# Nanobody recognition of an aromatic surface on an SRPBCC protein

The surface that this nanobody covers on its target, an SRPBCC domain-containing protein from Weeksellaceae, has two adjoining parts. One is a helical face bearing phenylalanines, a glycine, a serine and an arginine. The other is built from strands and a loop, and presents a tryptophan and a histidine.

Target sequence: MKELKFSIIIEASPQKVWDALWNQDSYSQWTSAFQQGSRYEGSLDEGSIVRMFDAGNNGMYNLVLVNKPFREMKFRHLGWLHNGAEDPQDWTDSTETYLLQTLNSTTELTVLVNALEEFVGFFISRMPEALKQIKILAEK

Starting nanobody sequence: QVQLVESGGGLVQAEGSLRLSCLVSGDIDFVLEIGWYRQAPGKQREFVARINIFPGKEYADSVRGRFTISKDNSKKTLYLQMGSLQPEDTAVYYCRLESDDVYWGQGTQVTVSS

All complexes described here are computed models, and all binding outcomes are predictions drawn from them. Residues are numbered sequentially along each chain, without an antibody numbering scheme.

In the starting design, binder F30 in CDR1 lies across target G121, F122, S125 and R126, while binder L32 meets target F122. In CDR2, I53 rests on target F119 and F122, F54 on target N58, G59, W80 and F119, and P55 on target W80. From CDR3, D100 forms a salt bridge with target R126. Every swap below is made in the binder.

## 1. F30->Y/P55->G

Relative to the starting design, F30->Y/P55->G is predicted to bind worse. The swaps add a hydroxyl to the ring on the target helix and remove the proline against target W80. Glycine may loosen CDR2, but the candidate cannot be placed reliably, and neither swap can be blamed alone.

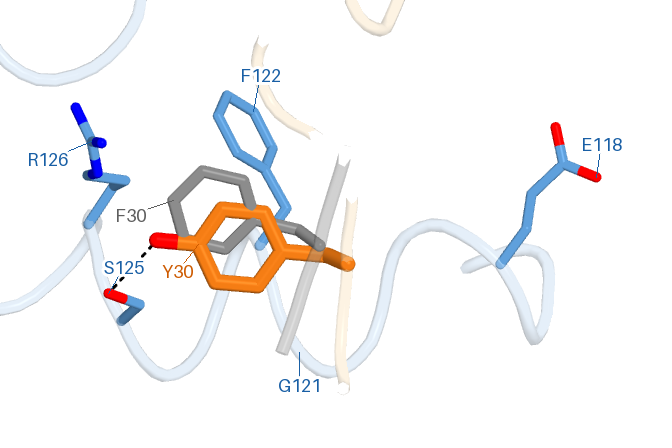
F30->Y beside target G121, F122, S125 and R126, with the old side chain gray, the new one orange and target residues blue. The close-ups each come from a single predicted structure, whose polar contacts are dashed; some don't hold up in repeat predictions, and the text doesn't count them.

## 2. F30->R/P55->L

Next to the starting design, the F30->R/P55->L variant is expected to bind the target far worse. Its new contacts are uncertain. Arginine replaces a ring that lies against target F122 and R126, so lost packing and charge repulsion are plausible causes, although leucine in place of the proline at target W80 may contribute.

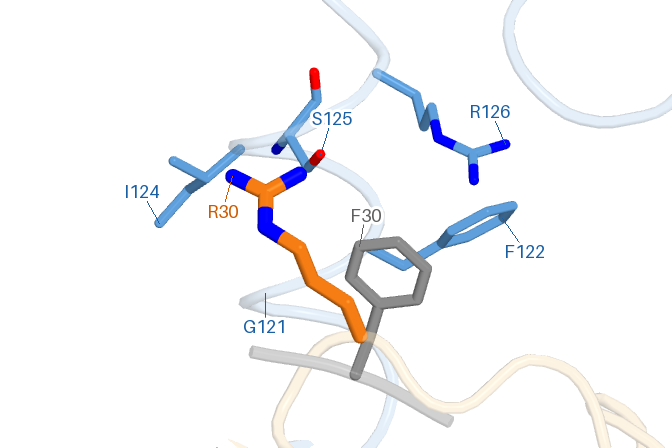
F30->R, laid onto the earlier design's pose, with target G121, F122, S125 and R126.

## 3. F54->Y

The F54->Y variant is compared with the starting design, and its predicted binding is far worse. The original ring fits among target N58, G59, W80 and F119, and adding a hydroxyl leaves no dependable model of the complex. With the binder's loops as they stand, the extra polar group may be hard to accommodate.

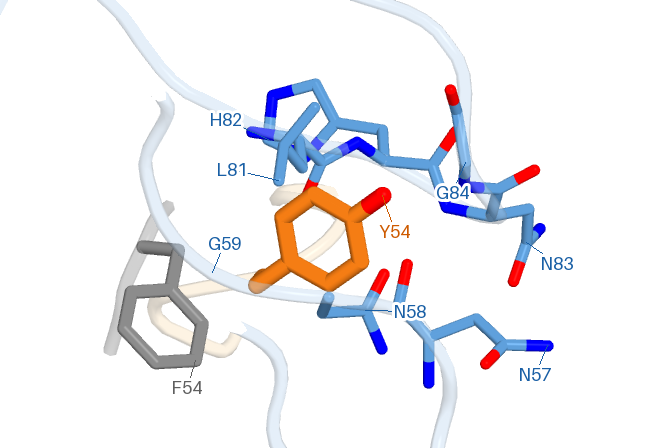
F54->Y, superposed on the earlier design's pose, near target N58, G59 and H82.

## 4. F30->L

Relative to the starting design, F30->L is computed to bind far worse. No trustworthy arrangement of the two chains emerges. Since leucine is also nonpolar, hydrophobicity alone seems insufficient here. A flat ring may be better suited to lying over target G121, where the lack of a side chain exposes the helix backbone.

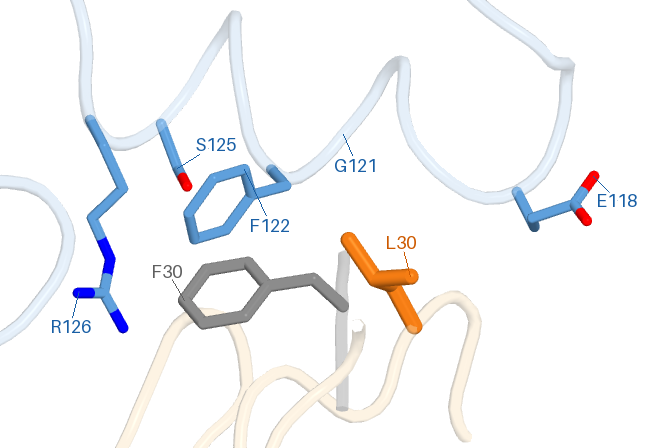
F30->L with target E118, G121, F122, S125 and R126.

## 5. F30->R/P55->N

Next to the starting design, the F30->R/P55->N variant has far worse predicted binding. Polar side chains replace nonpolar ones at both the target helix and target W80, and the binding geometry is unresolved. Arginine has now fared poorly with two different partners, which casts suspicion on it without isolating its effect.

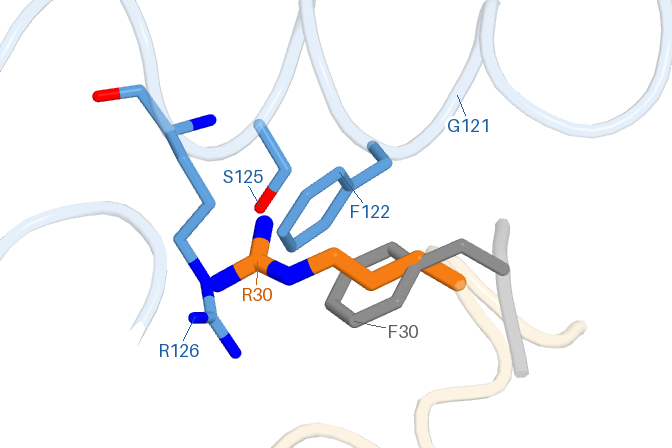
F30->R, overlaid on the earlier design's pose, beside target G121, F122, S125 and R126.

## 6. F54->D

When F54->D is assessed against the starting design, its modelled binding is far worse. The aspartate has no well-defined place at the interface. It probably cannot replace the ring's packing against target W80 and F119, and burying a charge beside those aromatic groups would be costly.

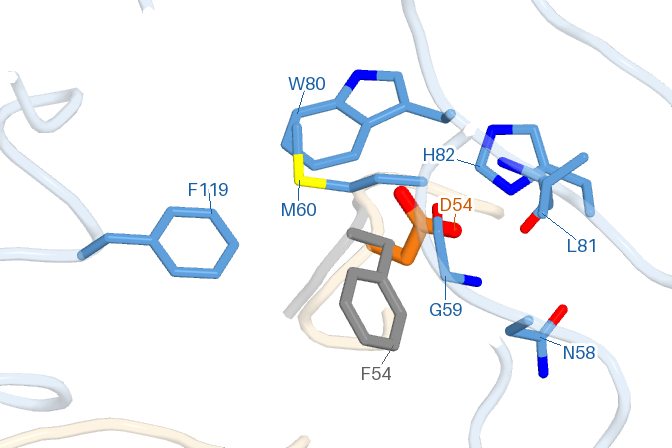
F54->D, laid onto the earlier design's pose, among target N58, G59, W80 and F119.

## 7. F30->E/G56->S

Relative to the starting design, F30->E/G56->S is expected to bind worse. Glutamate could in principle pair with target R126, but no reliable model supports this, and the aromatic ring is lost. Serine replaces a CDR2 glycine that only grazes target H82, and its share in the result is unknown.

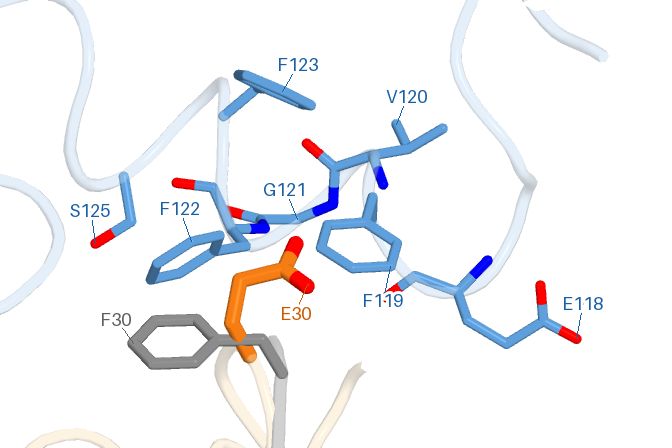
F30->E, superposed on the earlier design's pose, near target E118, G121, F122 and S125.

## 8. I53->T/D100->Y

Next to the starting design, the I53->T/D100->Y variant is predicted to bind far worse. Threonine offers less nonpolar surface to target F119 and F122, while tyrosine lacks the charge for a salt bridge with target R126. Either loss could matter, and the modelled complex is too uncertain to distinguish them.

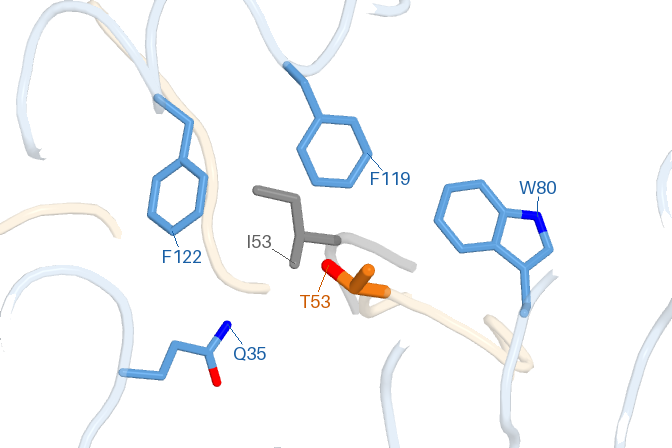
I53->T, overlaid on the earlier design's pose, with target Q35, W80, F119 and F122.

## 9. F30->Y/G56->A

The F30->Y/G56->A variant is weighed against the starting design, and its predicted binding is about the same. Binder Y30 keeps a ring on target G121, F122 and S125 and hydrogen bonds to R126, while binder A56 settles against target H82. These additions may be minor or offset by some cost. The starting design remains the best design so far.

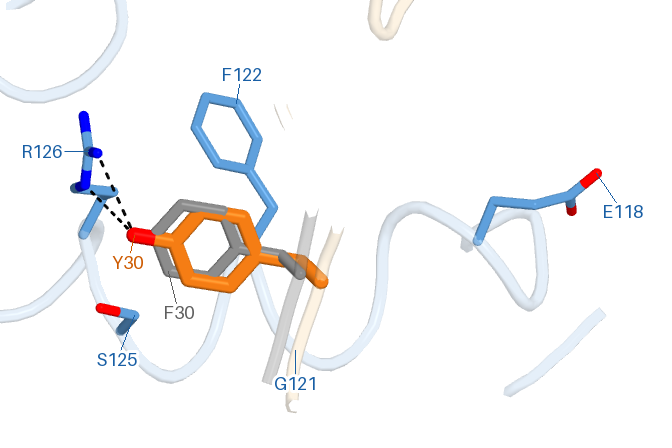
F30->Y alongside target E118, G121, F122, S125 and R126.

## 10. F30->L/F54->G

Relative to the starting design, F30->L/F54->G is computed to bind far worse. The candidate loses both the ring on the target helix and the ring beside target W80, and finds no convincing placement. Because F30->L is already very damaging alone, the cost of the glycine cannot be read from this pair.

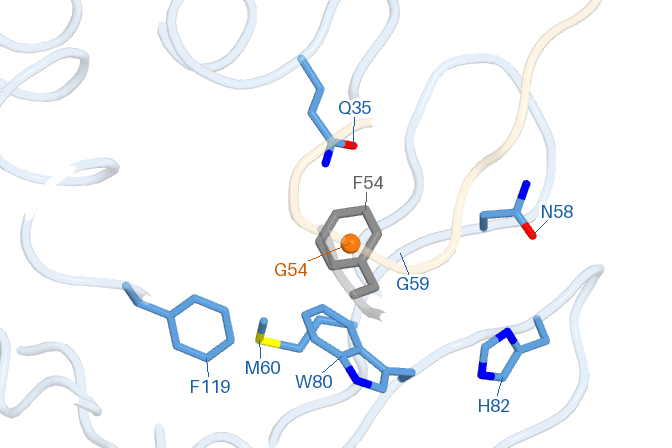
F54->G among target N58, G59, M60, W80 and F119.

## 11. D29->S/P55->Q

Next to the starting design, the D29->S/P55->Q variant is predicted to bind the target better. In CDR1, D29 brushes target G121 and F122, whereas S29 brushes only G121. Binder Q55 rests on target W80 as the proline does, and binder F54 gains a contact with target D54.

Removing a charge or freeing the backbone from proline may let the loops seat more comfortably, but these small contact changes do not establish a cause. Both swaps are carried forward.

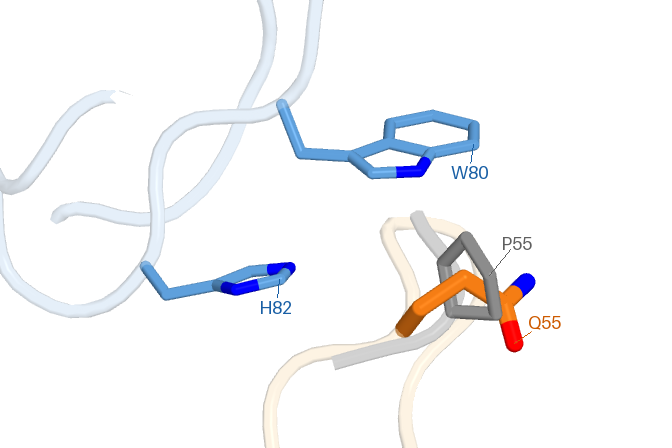
P55->Q beside target W80 and H82.

## 12. D100->S

The D100->S variant is compared with the best design so far, candidate 11, and its computed binding is worse. In that design, binder D100 hydrogen bonds to target S125 and forms a salt bridge with R126. The shorter, neutral serine keeps only a glancing contact with target S125, suggesting that the carboxylate's polar interactions are useful. Aspartate is retained.

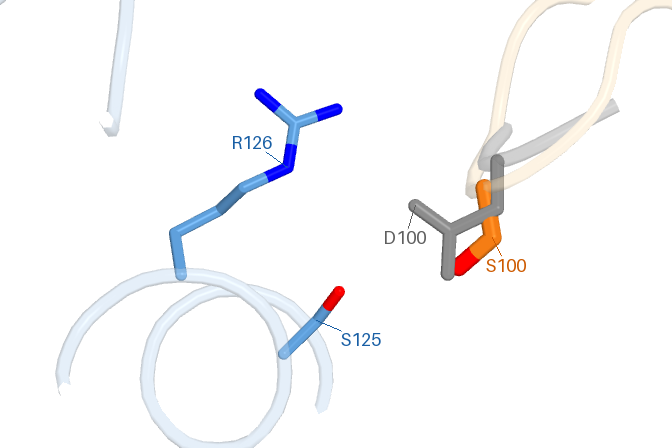
D100->S with target S125 and R126.

## 13. L32->F/F54->Y

Relative to the best design so far, L32->F/F54->Y is expected to bind better. Binder F32 keeps the contact with target F122 and also reaches Q35, in a target loop. Binder Y54 likewise meets Q35 and gives up target D54 and M60, while preserving the packing on target N58, G59, W80 and F119 and a backbone hydrogen bond to H82.

The same tyrosine is strongly disfavored in candidate 3, so its effect appears to depend on its surroundings. Binder F32, the inherited S29 and Q55, or their combination may make the difference. Both new swaps are kept.

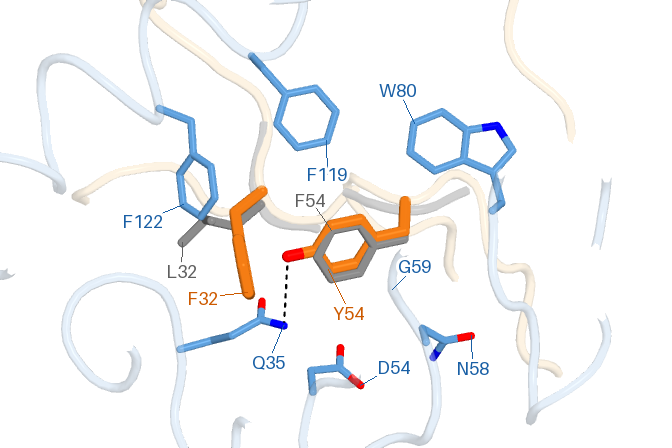
L32->F/F54->Y with target Q35, N58, G59, W80, F119 and F122.

## 14. G56->A

Next to the best design so far, now candidate 13, the G56->A variant has better predicted binding. Glycine scarcely reaches target N58 and H82, whereas alanine packs against both, and binder Y54 gains contact with target M60. The methyl group plausibly fills a small gap, and it is carried forward. Its benefit hints that Y30 cancels a gain in candidate 9, though the two backgrounds differ.

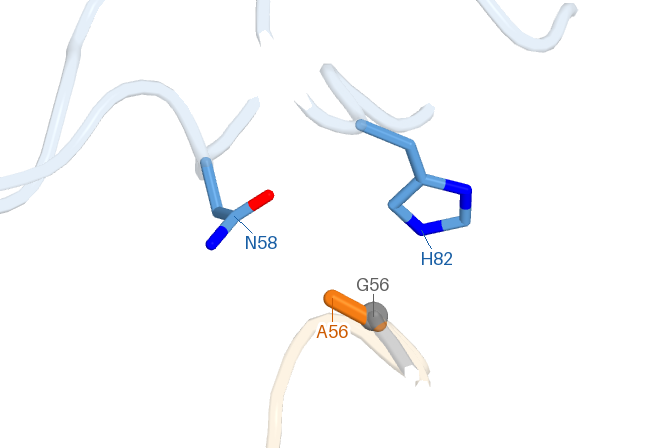
G56->A beside target N58 and H82.

## 15. F30->I

When F30->I is assessed against the best design so far, candidate 14, its modelled binding is far worse. Binder F30 covers target G121, F122 and S125, but with isoleucine the complex has no reliable geometry. As with leucine, a branched aliphatic side chain seems a poor substitute for a flat ring.

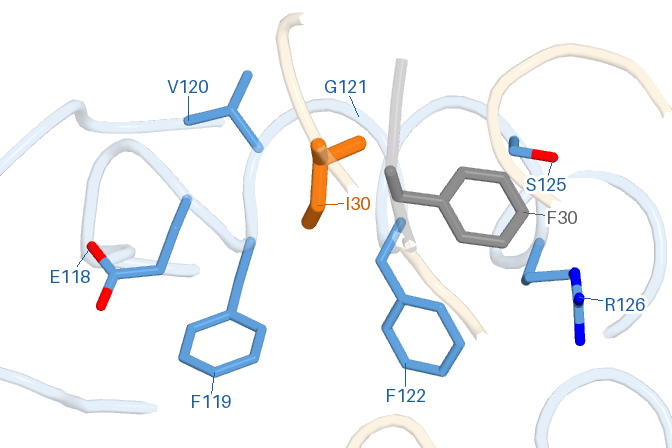
F30->I near target G121, F122, S125 and R126.

## What the target wants from a binder

The best design overall is candidate 14, which carries D29->S/L32->F/F54->Y/P55->Q/G56->A. It is predicted to bind far better than the starting design, and its confidently modelled interface includes a hydrogen bond from binder Y54 to target Q35.

Final nanobody sequence: QVQLVESGGGLVQAEGSLRLSCLVSGDISFVFEIGWYRQAPGKQREFVARINIYQAKEYADSVRGRFTISKDNSKKTLYLQMGSLQPEDTAVYYCRLESDDVYWGQGTQVTVSS

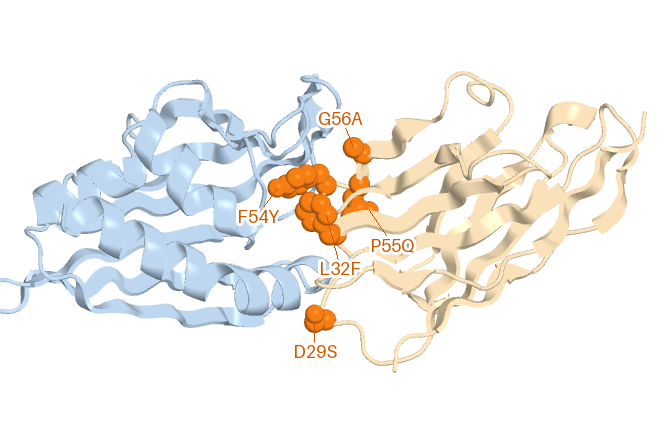
The whole final complex, with the target pale blue, the binder pale orange and side chains that differ from the start as orange spheres.

Along the target helix, the predictions favor an aromatic ring at binder position 30, with phenylalanine the best supported, and an aspartate at 100 to engage target S125 and R126. Nonpolar side chains at binder positions 32 and 53 cover the helix's phenylalanines, although neither position is tested alone.

On the adjoining strands and loop, they favor an aromatic residue at binder position 54 against target W80, and an alanine at 56 against target N58 and H82. Binder Y54 is favored only in company with F32, S29 and Q55, and the last two are supported only as a pair, so these swaps are best kept together.

The predictions argue against aliphatic or charged residues at binder position 30, against losing the ring at 54, and against removing the negative charge at 100.